# Designing a minibinder against a DUF4625 domain-containing protein

The surface this binder covers is built mostly from beta strands and belongs to a DUF4625 domain-containing protein from unclassified Ignavibacteria. It offers exposed phenylalanine, methionine and isoleucine side chains among acidic and amide groups. The binder, 64 residues long, lays two helices across it.

The target sequence is: MKKYFILLSFLFIFGCGKKEETKLQAVNPEAAAFDMGDGASEVNASVIVKGFQQNEAGGFFNSELSYSVDLQRPDGTSAKNKFSDVMTNKVKEKLPDQQLNIQFELDSTFVEGKYKLVINIKDKNSAQTVTAEKEFDLGEE

The starting binder sequence is: GLSTAERRAIKREIIRELGQEVAPEMFAFIQEHGISDEEIPAVQAVYMELLRRRLRETFEEVLG

This is the structural model for those sequences.
Amino acid sequence: MKKYFILLSFLFIFGCGKKEETKLQAVNPEAAAFDMGDGASEVNASVIVKGFQQNEAGGFFNSELSYSVDLQRPDGTSAKNKFSDVMTNKVKEKLPDQQLNIQFELDSTFVEGKYKLVINIKDKNSAQTVTAEKEFDLGEE
Amino acid sequence: GLSTAERRAIKREIIRELGQEVAPEMFAFIQEHGISDEEIPAVQAVYMELLRRRLRETFEEVLG
Repeated sequence: MKKYFILLSFLFIFGCGKKEETKLQAVNPEAAAFDMGDGASEVNASVIVKGFQQNEAGGFFNSELSYSVDLQRPDGTSAKNKFSDVMTNKVKEKLPDQQLNIQFELDSTFVEGKYKLVINIKDKNSAQTVTAEKEFDLGEE
Repeated sequence: GLSTAERRAIKREIIRELGQEVAPEMFAFIQEHGISDEEIPAVQAVYMELLRRRLRETFEEVLG
């Protein structure tokens, strides 16, 4: 009985996003730390995301990007999930890209040095994921 | 005057607001002028310096 194999392939096609997918990309990550006093700093970061799936419904295009940020310390250890958020859009025309903004505080227990910001991005509509990384310095030069 | 915690919260809000203002300005500049991927880091450095200057000025005005 070969029809189940064909049917399974057919269901896979329909169940795995029959629509053509663009490739999810994260470009131009940026990060910097700003002194707030008392050894604390605020980190500002951003990244531009392209290729996310935008589903049409009711004359609008809907998109949903979830993202989270990990931080690699100068000694190589990680501080996980320093920031997380979800960006949603409902727009009349497809967006060519989307900027994601990231802001979090580092207290005085974070030593000065070179850090690596790791941005994990998931397109909730396509299930694709991408990671972007950016080094930044914590502390005065 | 303001407590240490209050000053930190105000600084965080200013950093957040000005960062959210400058980042779209930079993005619009890159797109309007067709800045190449190779040149984008130089533009980012200029806009980061702009953000740093605006922060310094705003902290002085708001917090002294």

All structures and outcomes here come from computation, with no laboratory measurement behind them. Each trial makes one change to the best design so far and is judged against that design.

1. I15, on the binder's first helix, rests against the target's F34, M36 and E42. How does the I15V variant compare with the starting design in predicted affinity? It falls short. The variant cannot be placed reliably on the target, so there are no new contacts to inspect. Valine keeps isoleucine's branching but is a carbon shorter, and it may give up reach without offering any new interaction in return. The starting design stays.

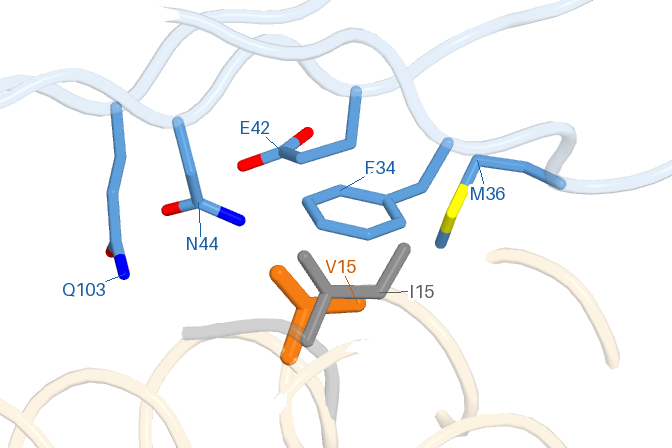
The binder's I15V change, with the old side chain in gray, the new one in orange, and target residues including F34, M36 and E42 in blue. Only one of the repeated predictions is pictured each time, with dashes for its possible hydrogen bonds; the text goes by what most predictions agree on, which may be fewer bonds.

2. On the second helix, the binder's Q44 hydrogen-bonds to the backbone of target N28 and lies against target E30. What is the verdict on Q44M? It is predicted to be detrimental, and no dependable bound arrangement emerges. Methionine is about as long as glutamine but lacks its amide, which suggests that the hydrogen bond helps position this helix. Q44 is kept.

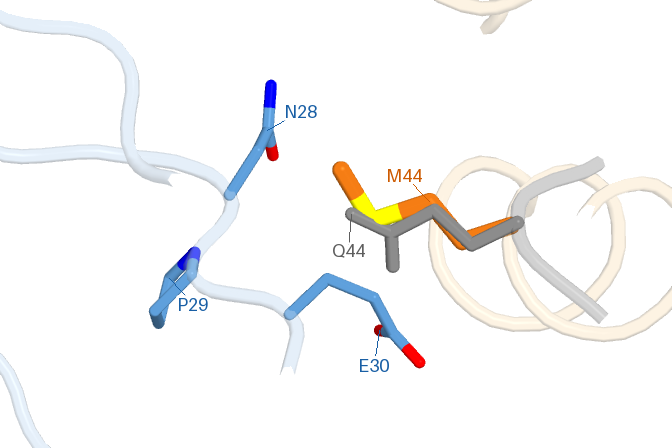
Q44M on the binder, beside target residues N28, P29 and E30.

3. The binder's P24 sits within the first helix and makes no consistent contact with the target. Does the P24D variant hold on more tightly? Seemingly yes, by a large predicted margin, and the change is carried forward. D24 only grazes target Q99 and N101, while binder Q20 settles against N101 and binder I15 loses touch with target M36. Such light contacts hardly account for the gain. Proline cannot donate a backbone hydrogen bond, so replacing it may let the helix sit better along the strands.

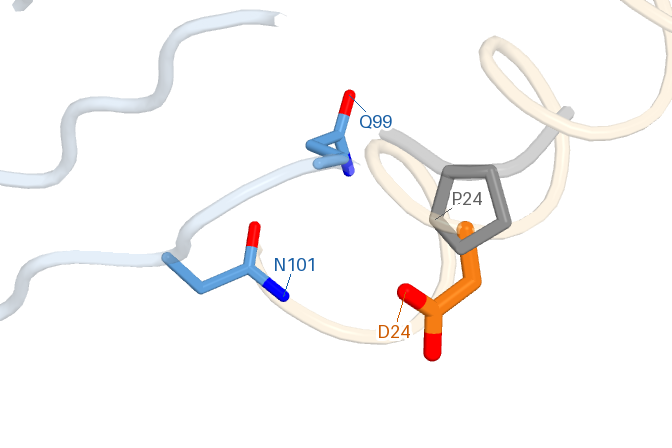
P24D on the binder, with target residues Q99 and N101.

4. Near the start of the first helix, the binder's T4 just brushes target D38. Does T4E raise, lower or preserve binding? It raises predicted binding, so E4 joins D24 in the best design so far. The glutamate lies close to the like charge of target D38, so the contacts do not explain the result. One possibility is that it steadies the binder itself, since acidic residues often suit the first turn of a helix.

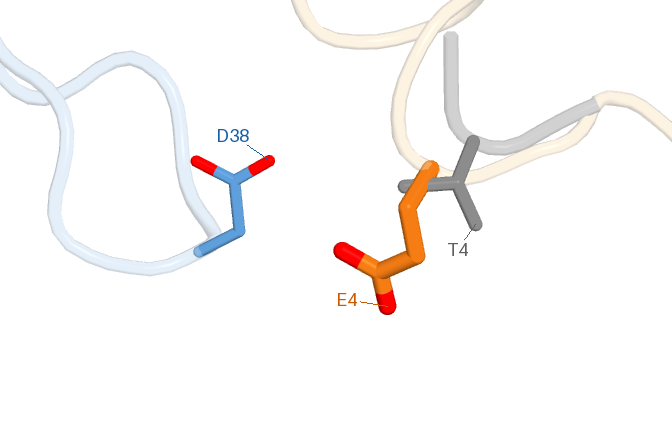
T4E on the binder, near target residue D38.

5. The binder's R8, on the first helix, leans on target M36 and forms salt bridges with target D38 and E105. Is the R8Y variant a weaker or stronger partner? Weaker, according to the prediction. Tyrosine touches M36 and E105 and hydrogen-bonds to the latter, while binder K11 gains a hydrogen bond to the backbone of target D35. These additions probably cannot replace a positive charge in such acidic surroundings. R8 stays.

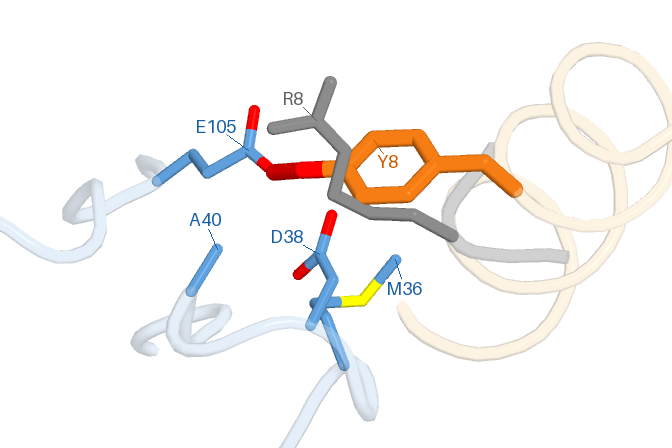
R8Y on the binder, among target residues M36, D38, A40 and E105.

6. G19, midway along the binder's first helix, has only a glancing contact with target N44. Can G19S be regarded as beneficial for engaging the target? No, it is computed to be detrimental. Serine presses against N44, but more contact need not mean a better fit. The helix may pass so close to the strand that even a small side chain crowds it. Glycine is retained.

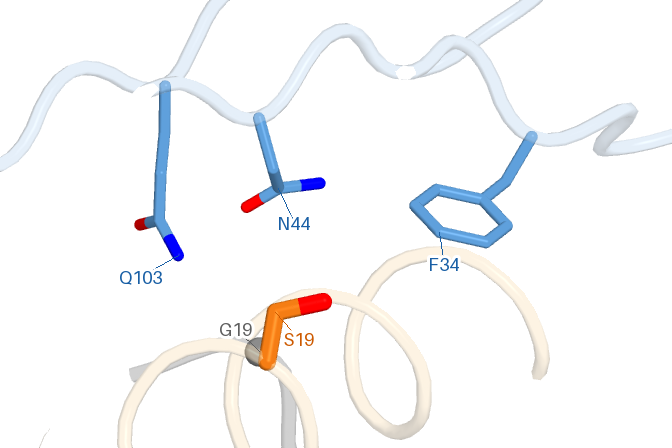
G19S on the binder, with target residues F34, N44 and Q103.

7. In the loop between the helices, the binder's D37 forms a salt bridge with target K50, and its backbone hydrogen-bonds to target N28. How does D37N compare with the best design so far? Its predicted affinity is lower, and it is set aside. Asparagine loses both interactions and merely skims N28, although binder Q20 gains a hydrogen bond to target N101. Because the two side chains have similar shapes, the negative charge is the likely anchor for this loop.

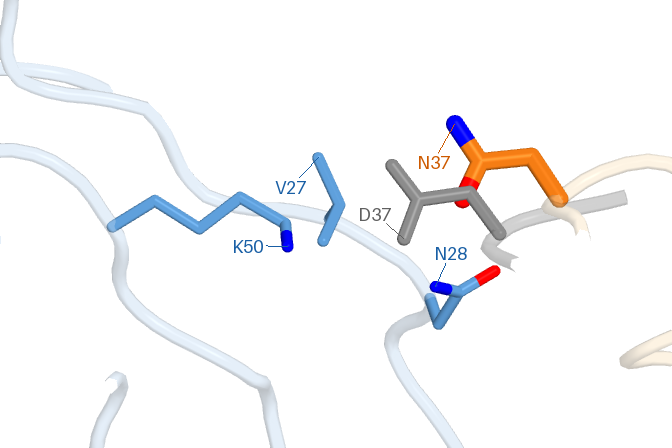
D37N on the binder, alongside target residues V27, N28 and K50.

8. In the best design so far, binder I15 touches target F34, M36 and E42, and its backbone hydrogen-bonds to target N44. What is the verdict on I15N? Beneficial, the prediction says, and it is carried forward with E4 and D24. N15 leaves F34 but still meets M36 and E42, hydrogen-bonds to N44, and bonds through its backbone to target Q103. Binder R12 takes over the E42 salt bridge from binder R16, and binder R8 comes against target A40. Unlike valine, asparagine offers an amide to these polar neighbors, which may more than repay the lost hydrophobic contact.

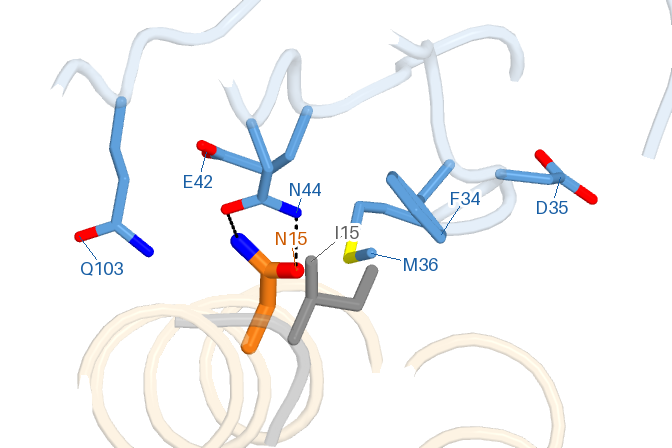
I15N on the binder, with target residues including F34, M36, E42, N44 and Q103.

9. With N15 in place, the binder's G19 lightly touches target N44 and Q103. Does the G19E variant grip the target more tightly? Seemingly not; its modelled grip loosens greatly, and G19 stays. Glutamate lies against N44, while hydrogen bonds vanish between binder R16 and target Q103, binder D24 and target N101, and binder Q31 and target D97. Read together with the serine result, this suggests that a side chain here pushes the helix out of position, with a larger, charged one doing more harm.

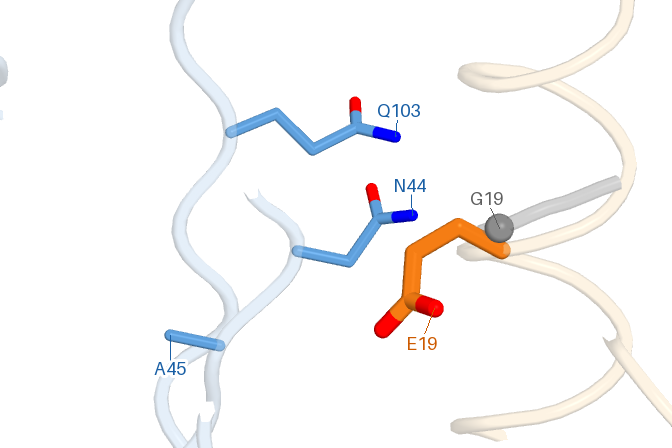
G19E on the binder, beside target residues N44, A45 and Q103.

10. Toward the end of the first helix, the binder's Q31 hydrogen-bonds to the backbone of D97 in a target loop. Does Q31M raise, lower or preserve binding? It lowers the computed binding and is not kept. Methionine still reaches D97, but the hydrogen bond is gone. An exposed stretch of backbone probably favors a polar partner over a greasy one of similar length.

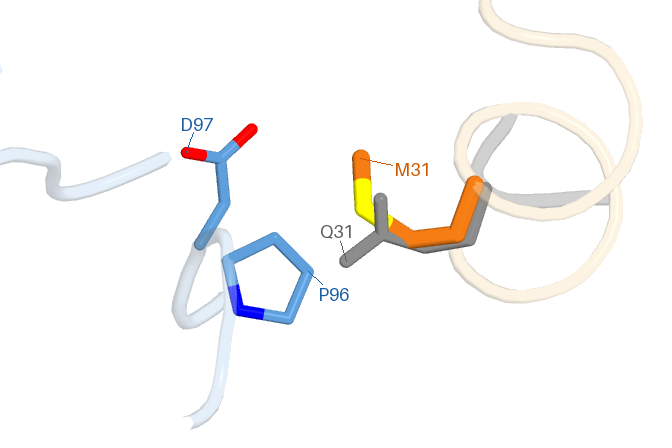
Q31M on the binder, with target residues P96 and D97.

11. The binder's R52, on the second helix, lies against target F34 and forms a salt bridge with target E141. Is the R52I variant a weaker or stronger partner? Much weaker, it appears from the prediction, so R52 remains. Isoleucine keeps the F34 contact without the bridge. On the other helix, binder R8 leaves target A40 and E105 for target D38, and binder R12 no longer rests on target E42. The cause could be the lost charge or the stiff, branched, nonpolar replacement; this trial alone cannot separate them.

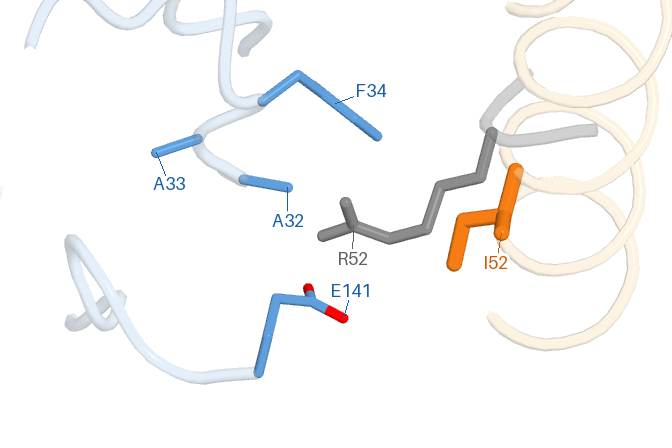
R52I on the binder, near target residues A32, A33, F34 and E141.

12. F27, on the binder's first helix, nestles among target I48, D97, Q98 and Q99. Can F27L be regarded as beneficial? No, it is predicted to be strongly detrimental, and F27 is kept. Leucine retains only a faint contact with Q99. Among other shifts, binder D24 loses its hydrogen bond to target N101. The broad aromatic ring seems to span a patch that a smaller aliphatic side chain cannot cover, even though both are hydrophobic.

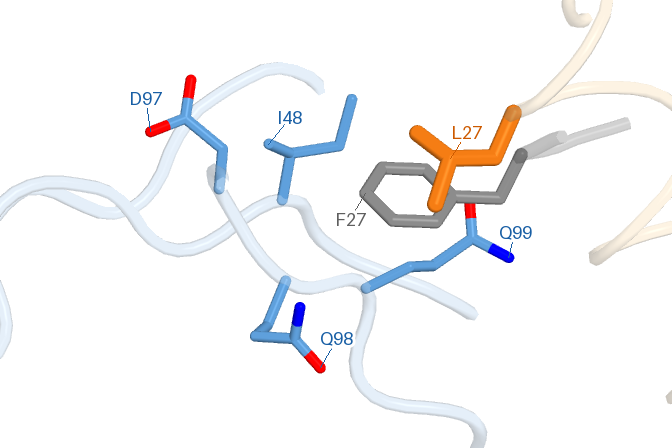
F27L on the binder, among target residues I48, D97, Q98 and Q99.

13. On the second helix, the binder's L51 sits against target F34 and N44. How does L51W compare with the best design so far in expected affinity? It falls far short and is dropped. Its placement on the target is too uncertain for contacts to be read. A plausible reason is that tryptophan's double ring overfills the space beside F34 and keeps the helices from seating.

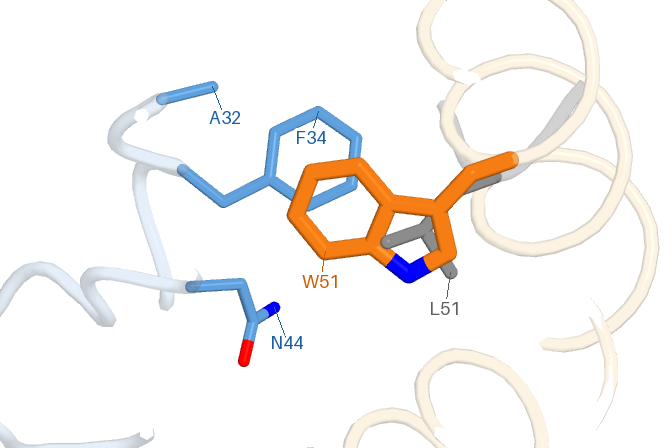
L51W on the binder, with target residues A32, F34 and N44.

14. The binder's R16, on the first helix, now engages the target through a hydrogen bond from its own backbone to target Q103. What is the verdict on R16L? Neutral: predicted binding is about the same, and R16 stays. Leucine keeps that bond and also rests against Q103, while binder R12 loses contact with target M36. The tolerance probably arises because the bond does not need the arginine side chain, and R12 already pairs with target E42.

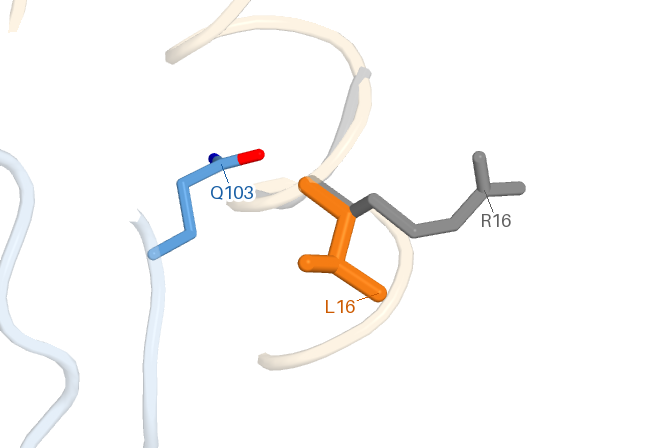
R16L on the binder, beside target residue Q103.

15. K11, on the binder's first helix, lies along target M36. Does the K11Y variant hold on more tightly? Seemingly not; its predicted hold is far looser, and lysine is retained. Tyrosine still touches M36, so the local contact does not explain the loss. However, binder R8 trades target A40 and E105 for target D38, and binder R12 eases off target E42, just as with R52I. The bulky ring may disturb this neighboring group of charged residues.

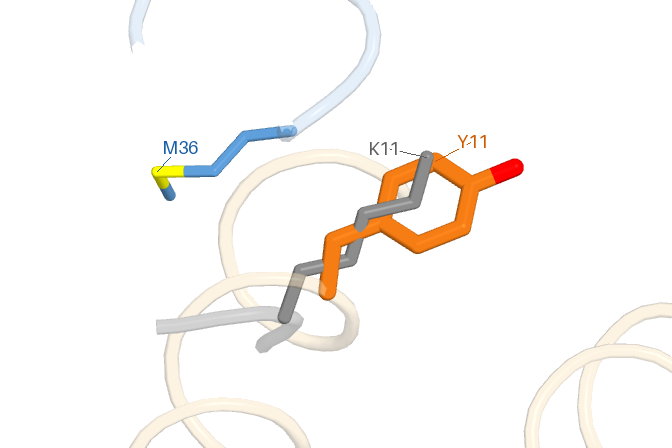
K11Y on the binder, next to target residue M36.

16. The binder's R52 still contacts target F34 and pairs with target E141. Does reversing its charge with R52E raise, lower or preserve binding? It roughly preserves predicted binding, and the best design so far is unchanged. Glutamate keeps the F34 contact and loses the salt bridge, so that bridge appears dispensable. Isoleucine's poor showing therefore more likely reflects its branched shape or nonpolar character, since arginine and glutamate are both flexible, polar and comfortable in helices.

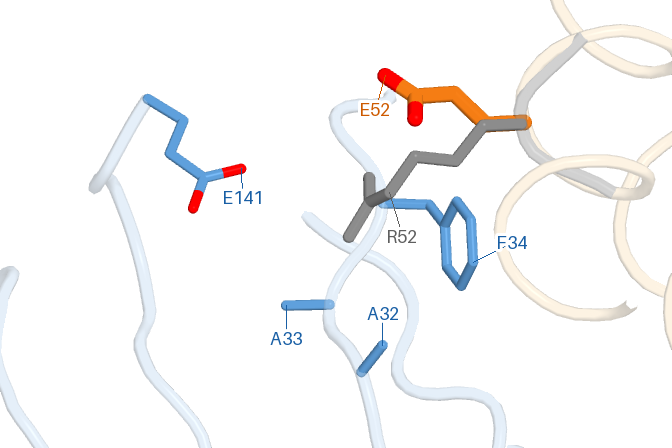
R52E on the binder, with target residues A32, A33, F34 and E141.

The best design overall is the variant from trial 8, which combines T4E, I15N and P24D and is predicted to bind far better than the starting design.

Its sequence is: GLSEAERRAIKREINRELGQEVADEMFAFIQEHGISDEEIPAVQAVYMELLRRRLRETFEEVLG

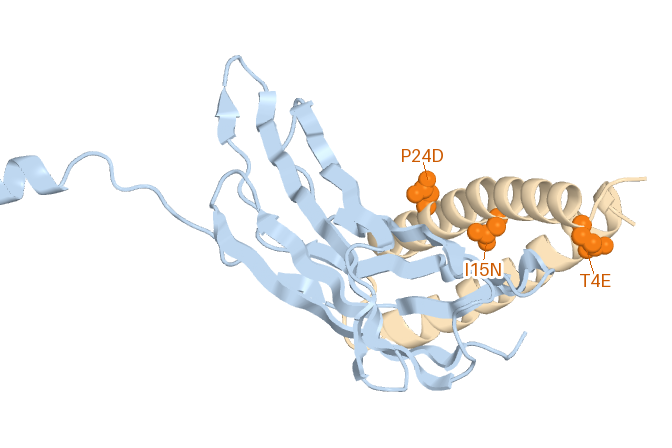
The whole final complex, with the target in pale blue, the binder in pale orange, and the side chains changed by T4E, I15N and P24D as orange spheres.

What, then, does this target want from a binder? The predictions favor hydrophobic side chains of well-matched size. Binder M48, L51 and L55 gather around target F34, binder K11 and F59 meet target M36, and binder F27 covers the patch by target I48. Of these, the tested positions prefer phenylalanine to leucine at 27, leucine to tryptophan at 51, and lysine to tyrosine at 11, all by wide margins.

Around those contacts, the predictions favor complementary polar groups. Binder R8 and R12 face the target's acidic E105, with R12 also reaching target E42, and binder D37 faces target K50. Amides suit binder positions 15, 31 and 44, where they hydrogen-bond to target N44 or to exposed backbone. Along the first helix, glycine is favored at 19, aspartate over proline at 24, and glutamate over threonine at 4, the last two perhaps for the helix's own sake.

Binder position 16 tolerates leucine, and position 52 accepts arginine or glutamate but not isoleucine. Elsewhere, the predictions argue against adding a side chain at 19, removing the charge at 8 or 37, or trading a hydrogen-bonding amide for a nonpolar group.